The target was a GST N-terminal domain-containing protein from Gammaproteobacteria.

Target sequence: MSLFDWLKGAENEPAPVVDSVDKLAFYQRAWCPYCERVKMVIGELELDIRECDTNEPEHLQALMAGGGQRMVPCLRIEPEPGQYFWLYESADIIAYLRRHFGADK

Starting minibinder sequence: DAVREFLEMFARDVREGAPADLIYAFFVIFLRGARQGEATKEHIREFLRIYREDRKYSGFEKIVRELEEILNQ

Co-folded model of the target and the binder:
Amino acid sequence: MSLFDWLKGAENEPAPVVDSVDKLAFYQRAWCPYCERVKMVIGELELDIRECDTNEPEHLQALMAGGGQRMVPCLRIEPEPGQYFWLYESADIIAYLRRHFGADK
Amino acid sequence: DAVREFLEMFARDVREGAPADLIYAFFVIFLRGARQGEATKEHIREFLRIYREDRKYSGFEKIVRELEEILNQ
């Protein structure tokens, strides 16, 4: 087991599973096609997920402090009160939503 | 400024053969912004030029017609 394999394992920590959309927040902004890509899936799955607009300073500051990057889209996942996991990349967010909240599940 | 950056992304993703669902997202956002007065007629002409020049995508005729109606107002 190499140091490289150890680092990849830590880097690839899986997103926590939650049982309700109330524990999700979707960070997004206007004029963002990748954000819209995720919103289309949210609508398809009929999920009522809170949206946080990163044009608002409070939301952008939370995204940067917690997620470490100002990039959107990002899904904030709250498995325990006040404990957050920040999932980036529209493809990964879509896969997460389909896997855990999809109709076939 | 935000619209110009958006158009640059659109041109790049069209040129690179992006998946149709992403291209559809560009159309939805752009039409919404155009209806709300956030895009100028020059922006609309550029969006349509990018779409038509590459000819890789079809099935957006309804949205294209709606954008053209805005140009003719």

Nothing was tested in the laboratory, and all structures and effects on binding are computational predictions.

The first candidate, D13Y/L22A, underperformed the starting design by a wide margin in silico. Asp13, in binder helix 1, had hydrogen-bonded to target Tyr34, while Leu22, in helix 2, had rested against target Pro33 and Tyr34. The candidate could not be placed reliably on the target, possibly because it gave up both polar and nonpolar support around Tyr34. The starting sequence remained the working design.

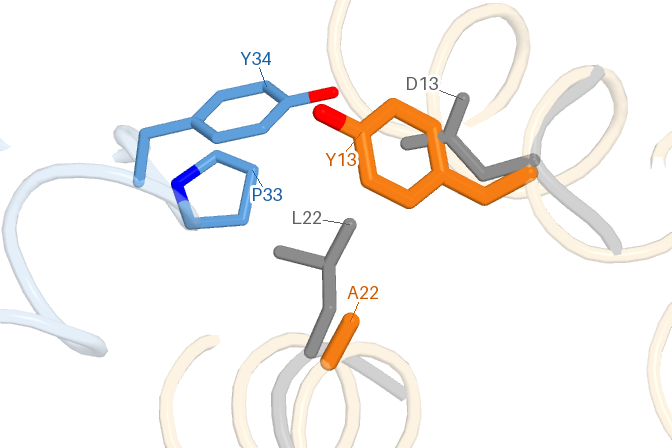
D13Y/L22A laid onto the earlier design's pose near target Pro33 and Tyr34, with old side chains gray, new ones orange and target residues blue. In every panel, a dashed line is a polar contact in that particular model; only those that persist from model to model count as bonds in the text.

L22I/E38F was predicted to diminish binding and was not kept. Isoleucine at binder position 22 touched target Tyr34 and Arg37 but lost leucine's contact with Pro33. In a binder loop, Glu38 had hydrogen-bonded to target Trp31, whereas phenylalanine, which lacks a comparable acceptor, only grazed it.

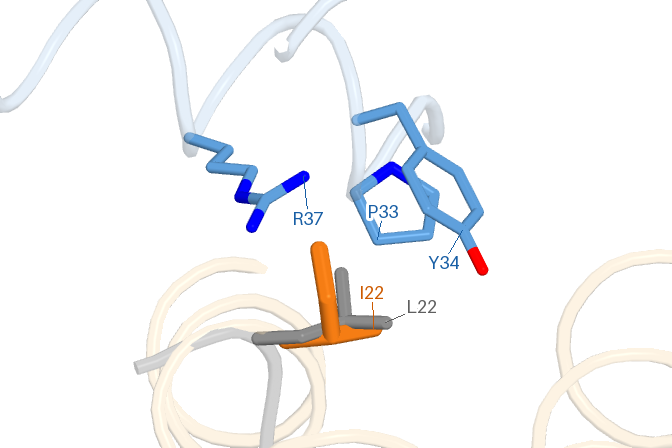
L22I beside target Pro33, Tyr34 and Arg37.

I29Y/A39I was computed to be strongly unfavorable. Ile29, in binder helix 2, had fitted against target Trp31, Cys32, Pro33 and Glu36, while the binder's loop residue Ala39 had made no consistent contact. No dependable binding mode emerged, and a tyrosine ring may have been too large for the space at position 29.

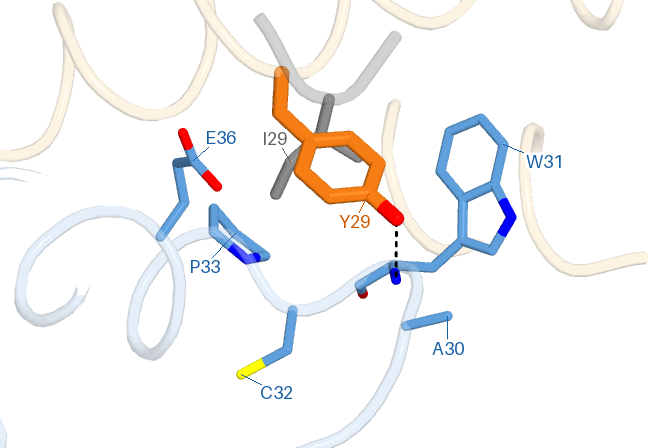
I29Y with target Trp31, Cys32, Pro33 and Glu36.

For V3A/A25R, binding was predicted to diminish sharply. Binder Val3, in helix 1, had touched target Trp31, and binder Ala25, in helix 2, had sat against target Pro33 and Glu36. The new complex was too uncertain to assign contacts, although a long, charged arginine could plausibly have crowded a site previously filled by a methyl group.

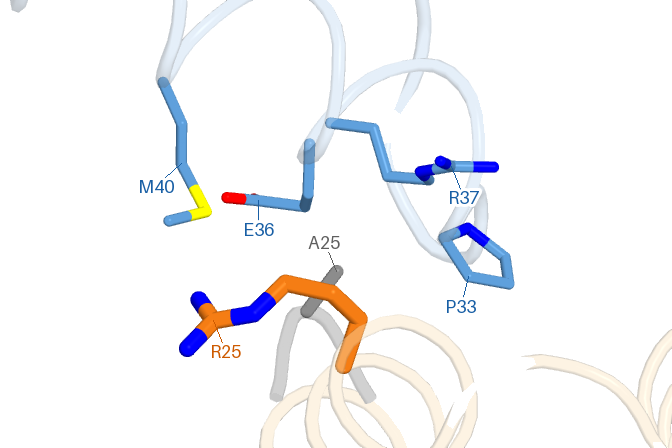
A25R among target Pro33, Glu36, Arg37 and Met40.

F6S/D21Y performed about as well as the working design in silico and was not adopted. In binder helix 1, Phe6 had covered target Trp31 and Pro33, and serine instead hydrogen-bonded to the Trp31 backbone. In binder helix 2, Tyr21 leaned on target Arg37 in place of the Asp21 salt bridge, and Ile29 lost touch with target Cys32. The new interactions may have offset the losses.

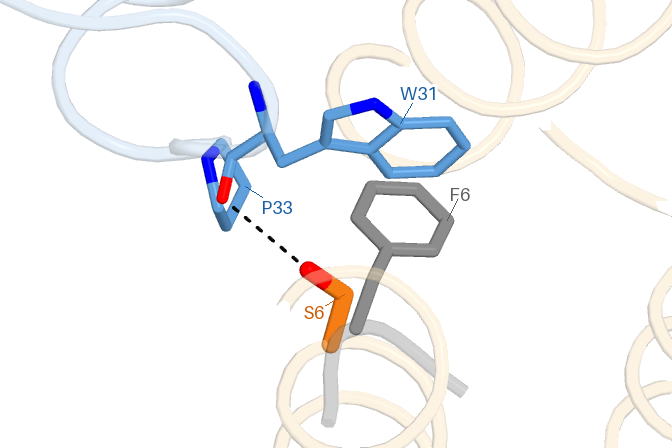
F6S next to target Trp31 and Pro33.

I29V/V64I was predicted to boost binding greatly and became the working design. Binder Val29, one carbon smaller than isoleucine, retained contact with target Trp31 and Glu36 but no longer reached Cys32 or Pro33. Binder Asp21 also gained close packing with target Arg37. Position 64, in binder helix 4, made no consistent target contact before or after. A smaller residue at 29 may have let helix 2 settle more comfortably, but neither substitution was tested alone.

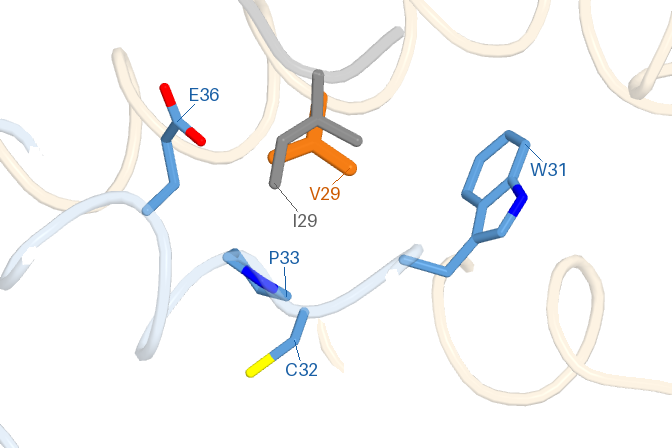
I29V with target Trp31, Cys32, Pro33 and Glu36.

Against this new working design, F26D/R32L underperformed severely in silico. Both sites lay in binder helix 2. Asp26 still met target Pro33, but offered that nonpolar ring a charge in place of an aromatic face. Leu32 could not form the salt bridge that Arg32 had made with target Glu36. The binder also lost the Asp13 hydrogen bond to target Tyr34 and the packing of Asp21 and Leu22 against target Arg37 and Pro33, respectively.

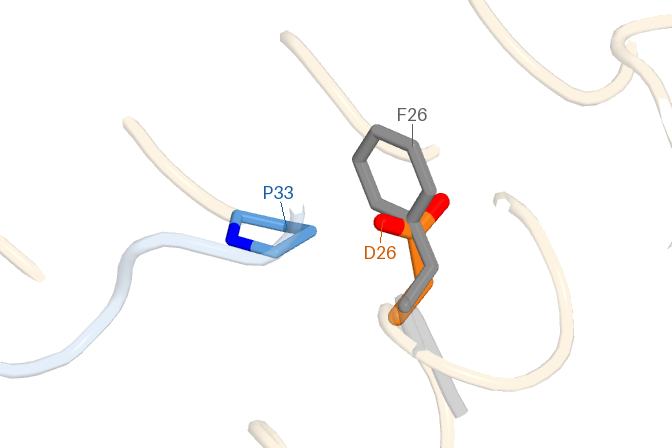
F26D beside target Pro33.

The pair D13Y/F26M was computed to be unfavorable. Binder Tyr13 only brushed target Tyr34, without aspartate's hydrogen bond. Binder Met26 stayed against target Pro33, but Leu22 parted from that proline, and binder Arg32 approached target Lys39, a potentially repulsive pairing of positive charges.

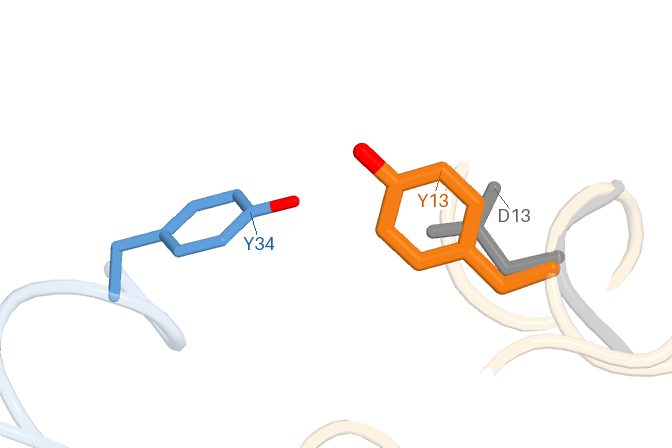
D13Y near target Tyr34, with the old binder laid onto the new pose.

L22F/F26V underperformed in silico. Binder Phe22 preserved leucine's contacts with target Pro33 and Tyr34 but not Arg37, and Val26 still touched the proline. Elsewhere, binder Ala2 left target Trp31, binder Asp13 lost its bond to target Tyr34, and binder Asp21 no longer packed against target Arg37. Moving the aromatic bulk one helical turn may have shifted how the binder sat.

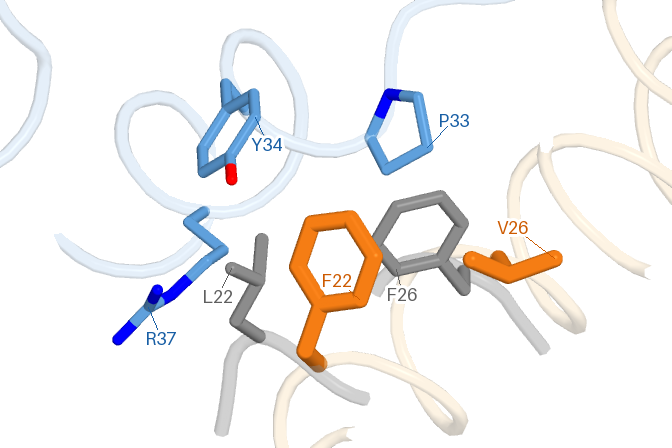
L22F/F26V facing target Pro33, Tyr34 and Arg37.

With A2V/D21N, predicted binding was essentially unchanged, and the working design was retained. Valine at position 2, in binder helix 1, met target Trp31 as alanine had. Neutral Asn21 gave up the salt bridge and nearly all contact with target Arg37, and binder Leu22 lost target Pro33. The Asp21 salt bridge thus appeared dispensable here.

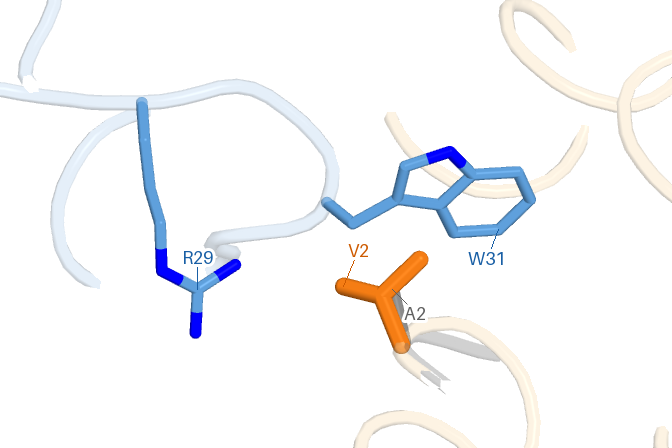
A2V near target Arg29 and Trp31.

D13L/E38A was predicted to diminish binding. The nonpolar replacements removed the binder's hydrogen bonds to target Tyr34 and Trp31 and scarcely reached either ring. Binder Met9 and Leu22 also separated from target Pro33, and binder Asp21 lost its packing with target Arg37, suggesting that one or both acidic side chains had helped position the wider interface.

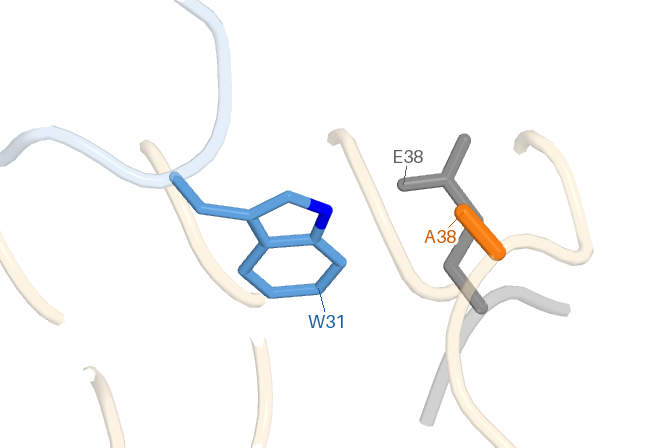
E38A beside target Trp31.

P19Y/A25E was computed to be highly unfavorable. The binder's loop residue Pro19 had skimmed target Arg37, and tyrosine there found no lasting contact. Binder Glu25 kept alanine's target neighbors, Pro33, Glu36 and Arg37, but brought a negative charge close to Glu36. Repulsion and added bulk could explain why binder Asp21, Leu22 and Tyr24 lost their respective packing against target Arg37, Pro33 and Met40.

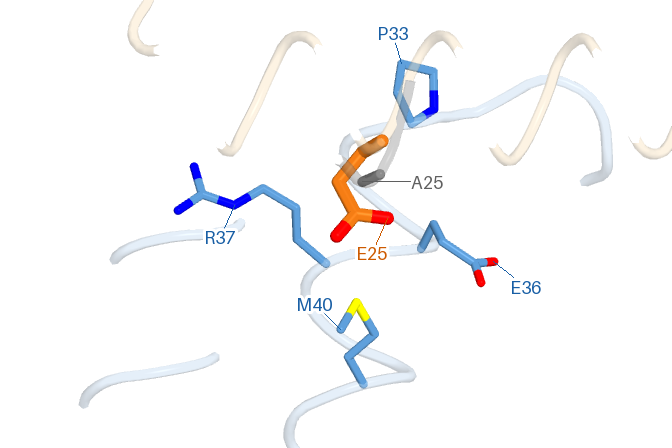
A25E among target Pro33, Glu36, Arg37 and Met40.

F6T/P19E outperformed the working design in silico, and both substitutions were carried forward. The smaller Thr6 maintained phenylalanine's contacts with target Trp31 and Pro33, while Glu19 turned a marginal contact with target Arg37 into a salt bridge. Binder Val29 now reached target Pro33, and binder Ala39 met target Trp31. The added charge pair, a closer fit around Trp31, or both could have accounted for the gain.

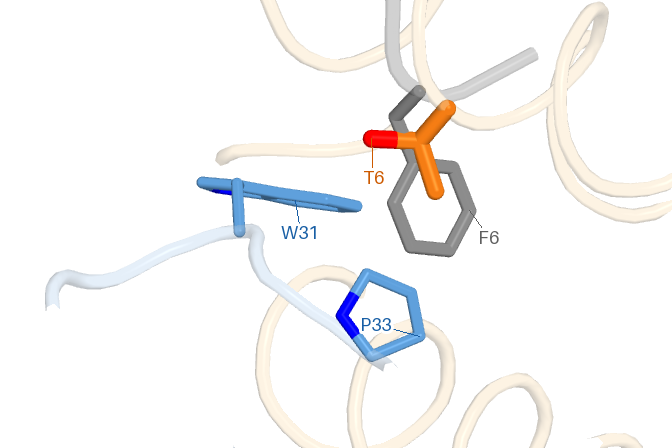
F6T next to target Trp31 and Pro33.

Relative to that updated design, F26M/F30I was predicted to diminish binding substantially. In binder helix 2, Met26 and Ile30 still touched target Pro33 and Trp31, respectively, as the phenylalanines had. However, binder Thr6 lost target Pro33, binder Ala39 lost target Trp31, and the hydrogen bond from binder Asp13 to target Tyr34 disappeared. The aliphatic side chains may have supported the surrounding interface less well than the rings.

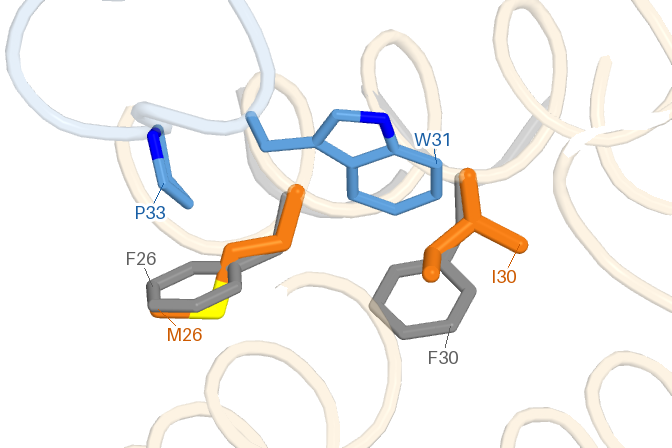
F26M/F30I facing target Trp31 and Pro33.

E19Y/V28Y underperformed the working design in silico. In binder helix 2, Tyr28 kept valine's contact with target Glu36 and extended to Met40. Binder Tyr19, however, forfeited the salt bridge to target Arg37, and binder Leu22 also lost that arginine. The added aromatic contact apparently did not make up for these losses.

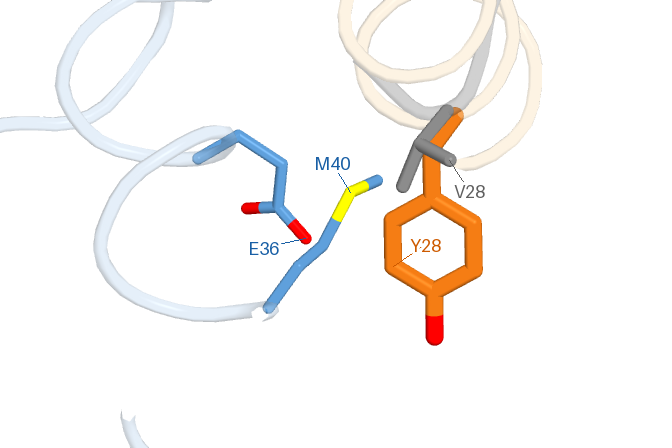
V28Y beside target Glu36 and Met40.

A2E/D13A was computed to be unfavorable. Binder Glu2 stayed against target Trp31 and added a salt bridge to Arg29, while binder Arg32 gained a hydrogen bond to the backbone of target Ala30. Binder Ala13 made no lasting contact, and the missing hydrogen bond to target Tyr34 may have outweighed those additions.

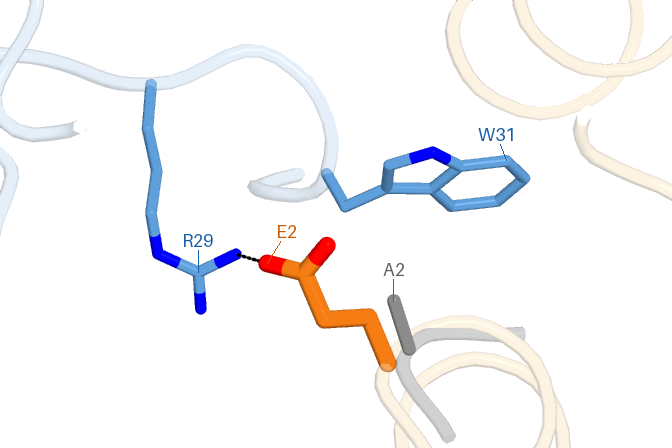
A2E near target Arg29 and Trp31.

A2P/T6V was computed to be roughly neutral and was not taken forward. Binder Pro2 still touched target Trp31, and binder Val6 still touched target Trp31 and Pro33. Valine resembles threonine in shape, so the result suggested that the hydroxyl at position 6 was not essential.

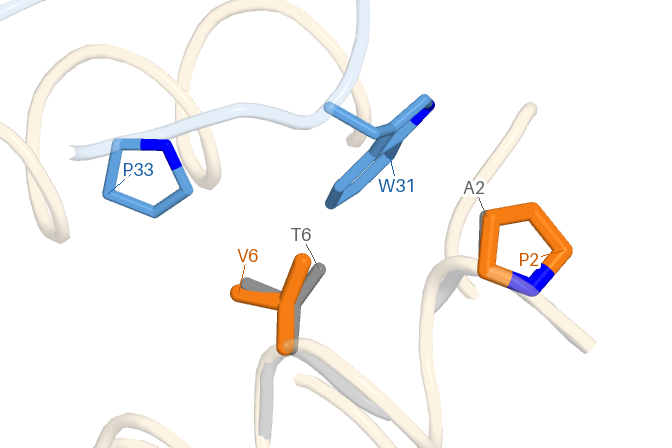
A2P/T6V with target Trp31 and Pro33.

V3A/R32G left predicted binding about the same, and the working design stood. Binder Ala3 still reached target Trp31, whereas Gly32 had no side chain to form a salt bridge with target Glu36. Binder Thr6 and Ala39 also lost contact with target Pro33 and Trp31, respectively. The contacts did not explain why these losses cost so little.

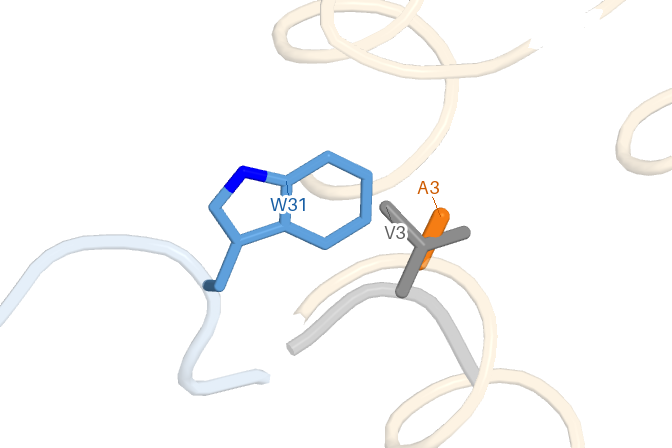
V3A beside target Trp31.

V3F/F30M roughly matched the working design in silico and did not replace it. Binder Phe3 kept valine's contact with target Trp31, while Met30 lost the one phenylalanine had made. Binder Arg32 came to rest on that tryptophan, but binder Glu38 stopped hydrogen-bonding to it, and binder Thr6 left both it and target Pro33. The new ring at position 3 may have compensated for the one removed at 30.

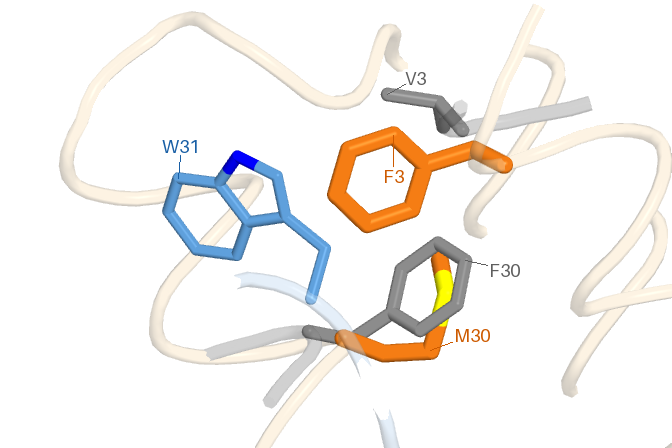
V3F/F30M around target Trp31.

The best design overall carried F6T/P19E/I29V/V64I. It far outperformed the starting design in silico, and its interface was predicted with confidence.

Final sequence: DAVRETLEMFARDVREGAEADLIYAFFVVFLRGARQGEATKEHIREFLRIYREDRKYSGFEKIIRELEEILNQ

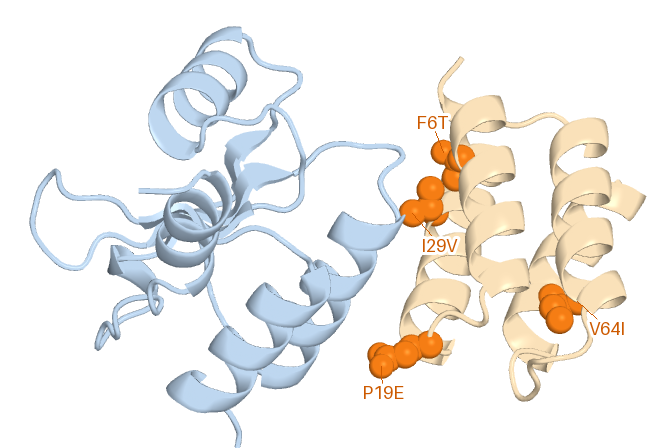
The final complex, with the target pale blue, the binder pale orange and side chains that differ from the start shown as orange spheres.

The predictions favored a binder that covered target Trp31 and Pro33 with a mostly nonpolar surface and placed polar partners around it. In binder helix 2, this meant leucine at 22, a small alanine at 25, aromatic phenylalanine at 26 and compact valine at 29, with Tyr24 and Val28 extending the surface to target Met40 and Glu36. Binder positions 2, 3, 6 and 30 surrounded target Trp31 and tolerated some exchanges of size and shape.

Among the binder's polar residues, Asp13 had the most consistent support as a hydrogen-bond partner for target Tyr34, since every candidate that replaced it underperformed in silico. The predictions also favored binder Glu19 opposite target Arg37 and binder Glu38 beside target Trp31. The Glu38 hydrogen bond and the salt bridges from binder Asp21 and Arg32 could each be lost in some settings at little net predicted cost.

The changes to avoid on the binder were long, charged residues at 25, tyrosine at 29, loss of the ring at 26, and replacement of Asp13 or Leu22. Because substitutions were always made in pairs, each of these single-position preferences remained an inference.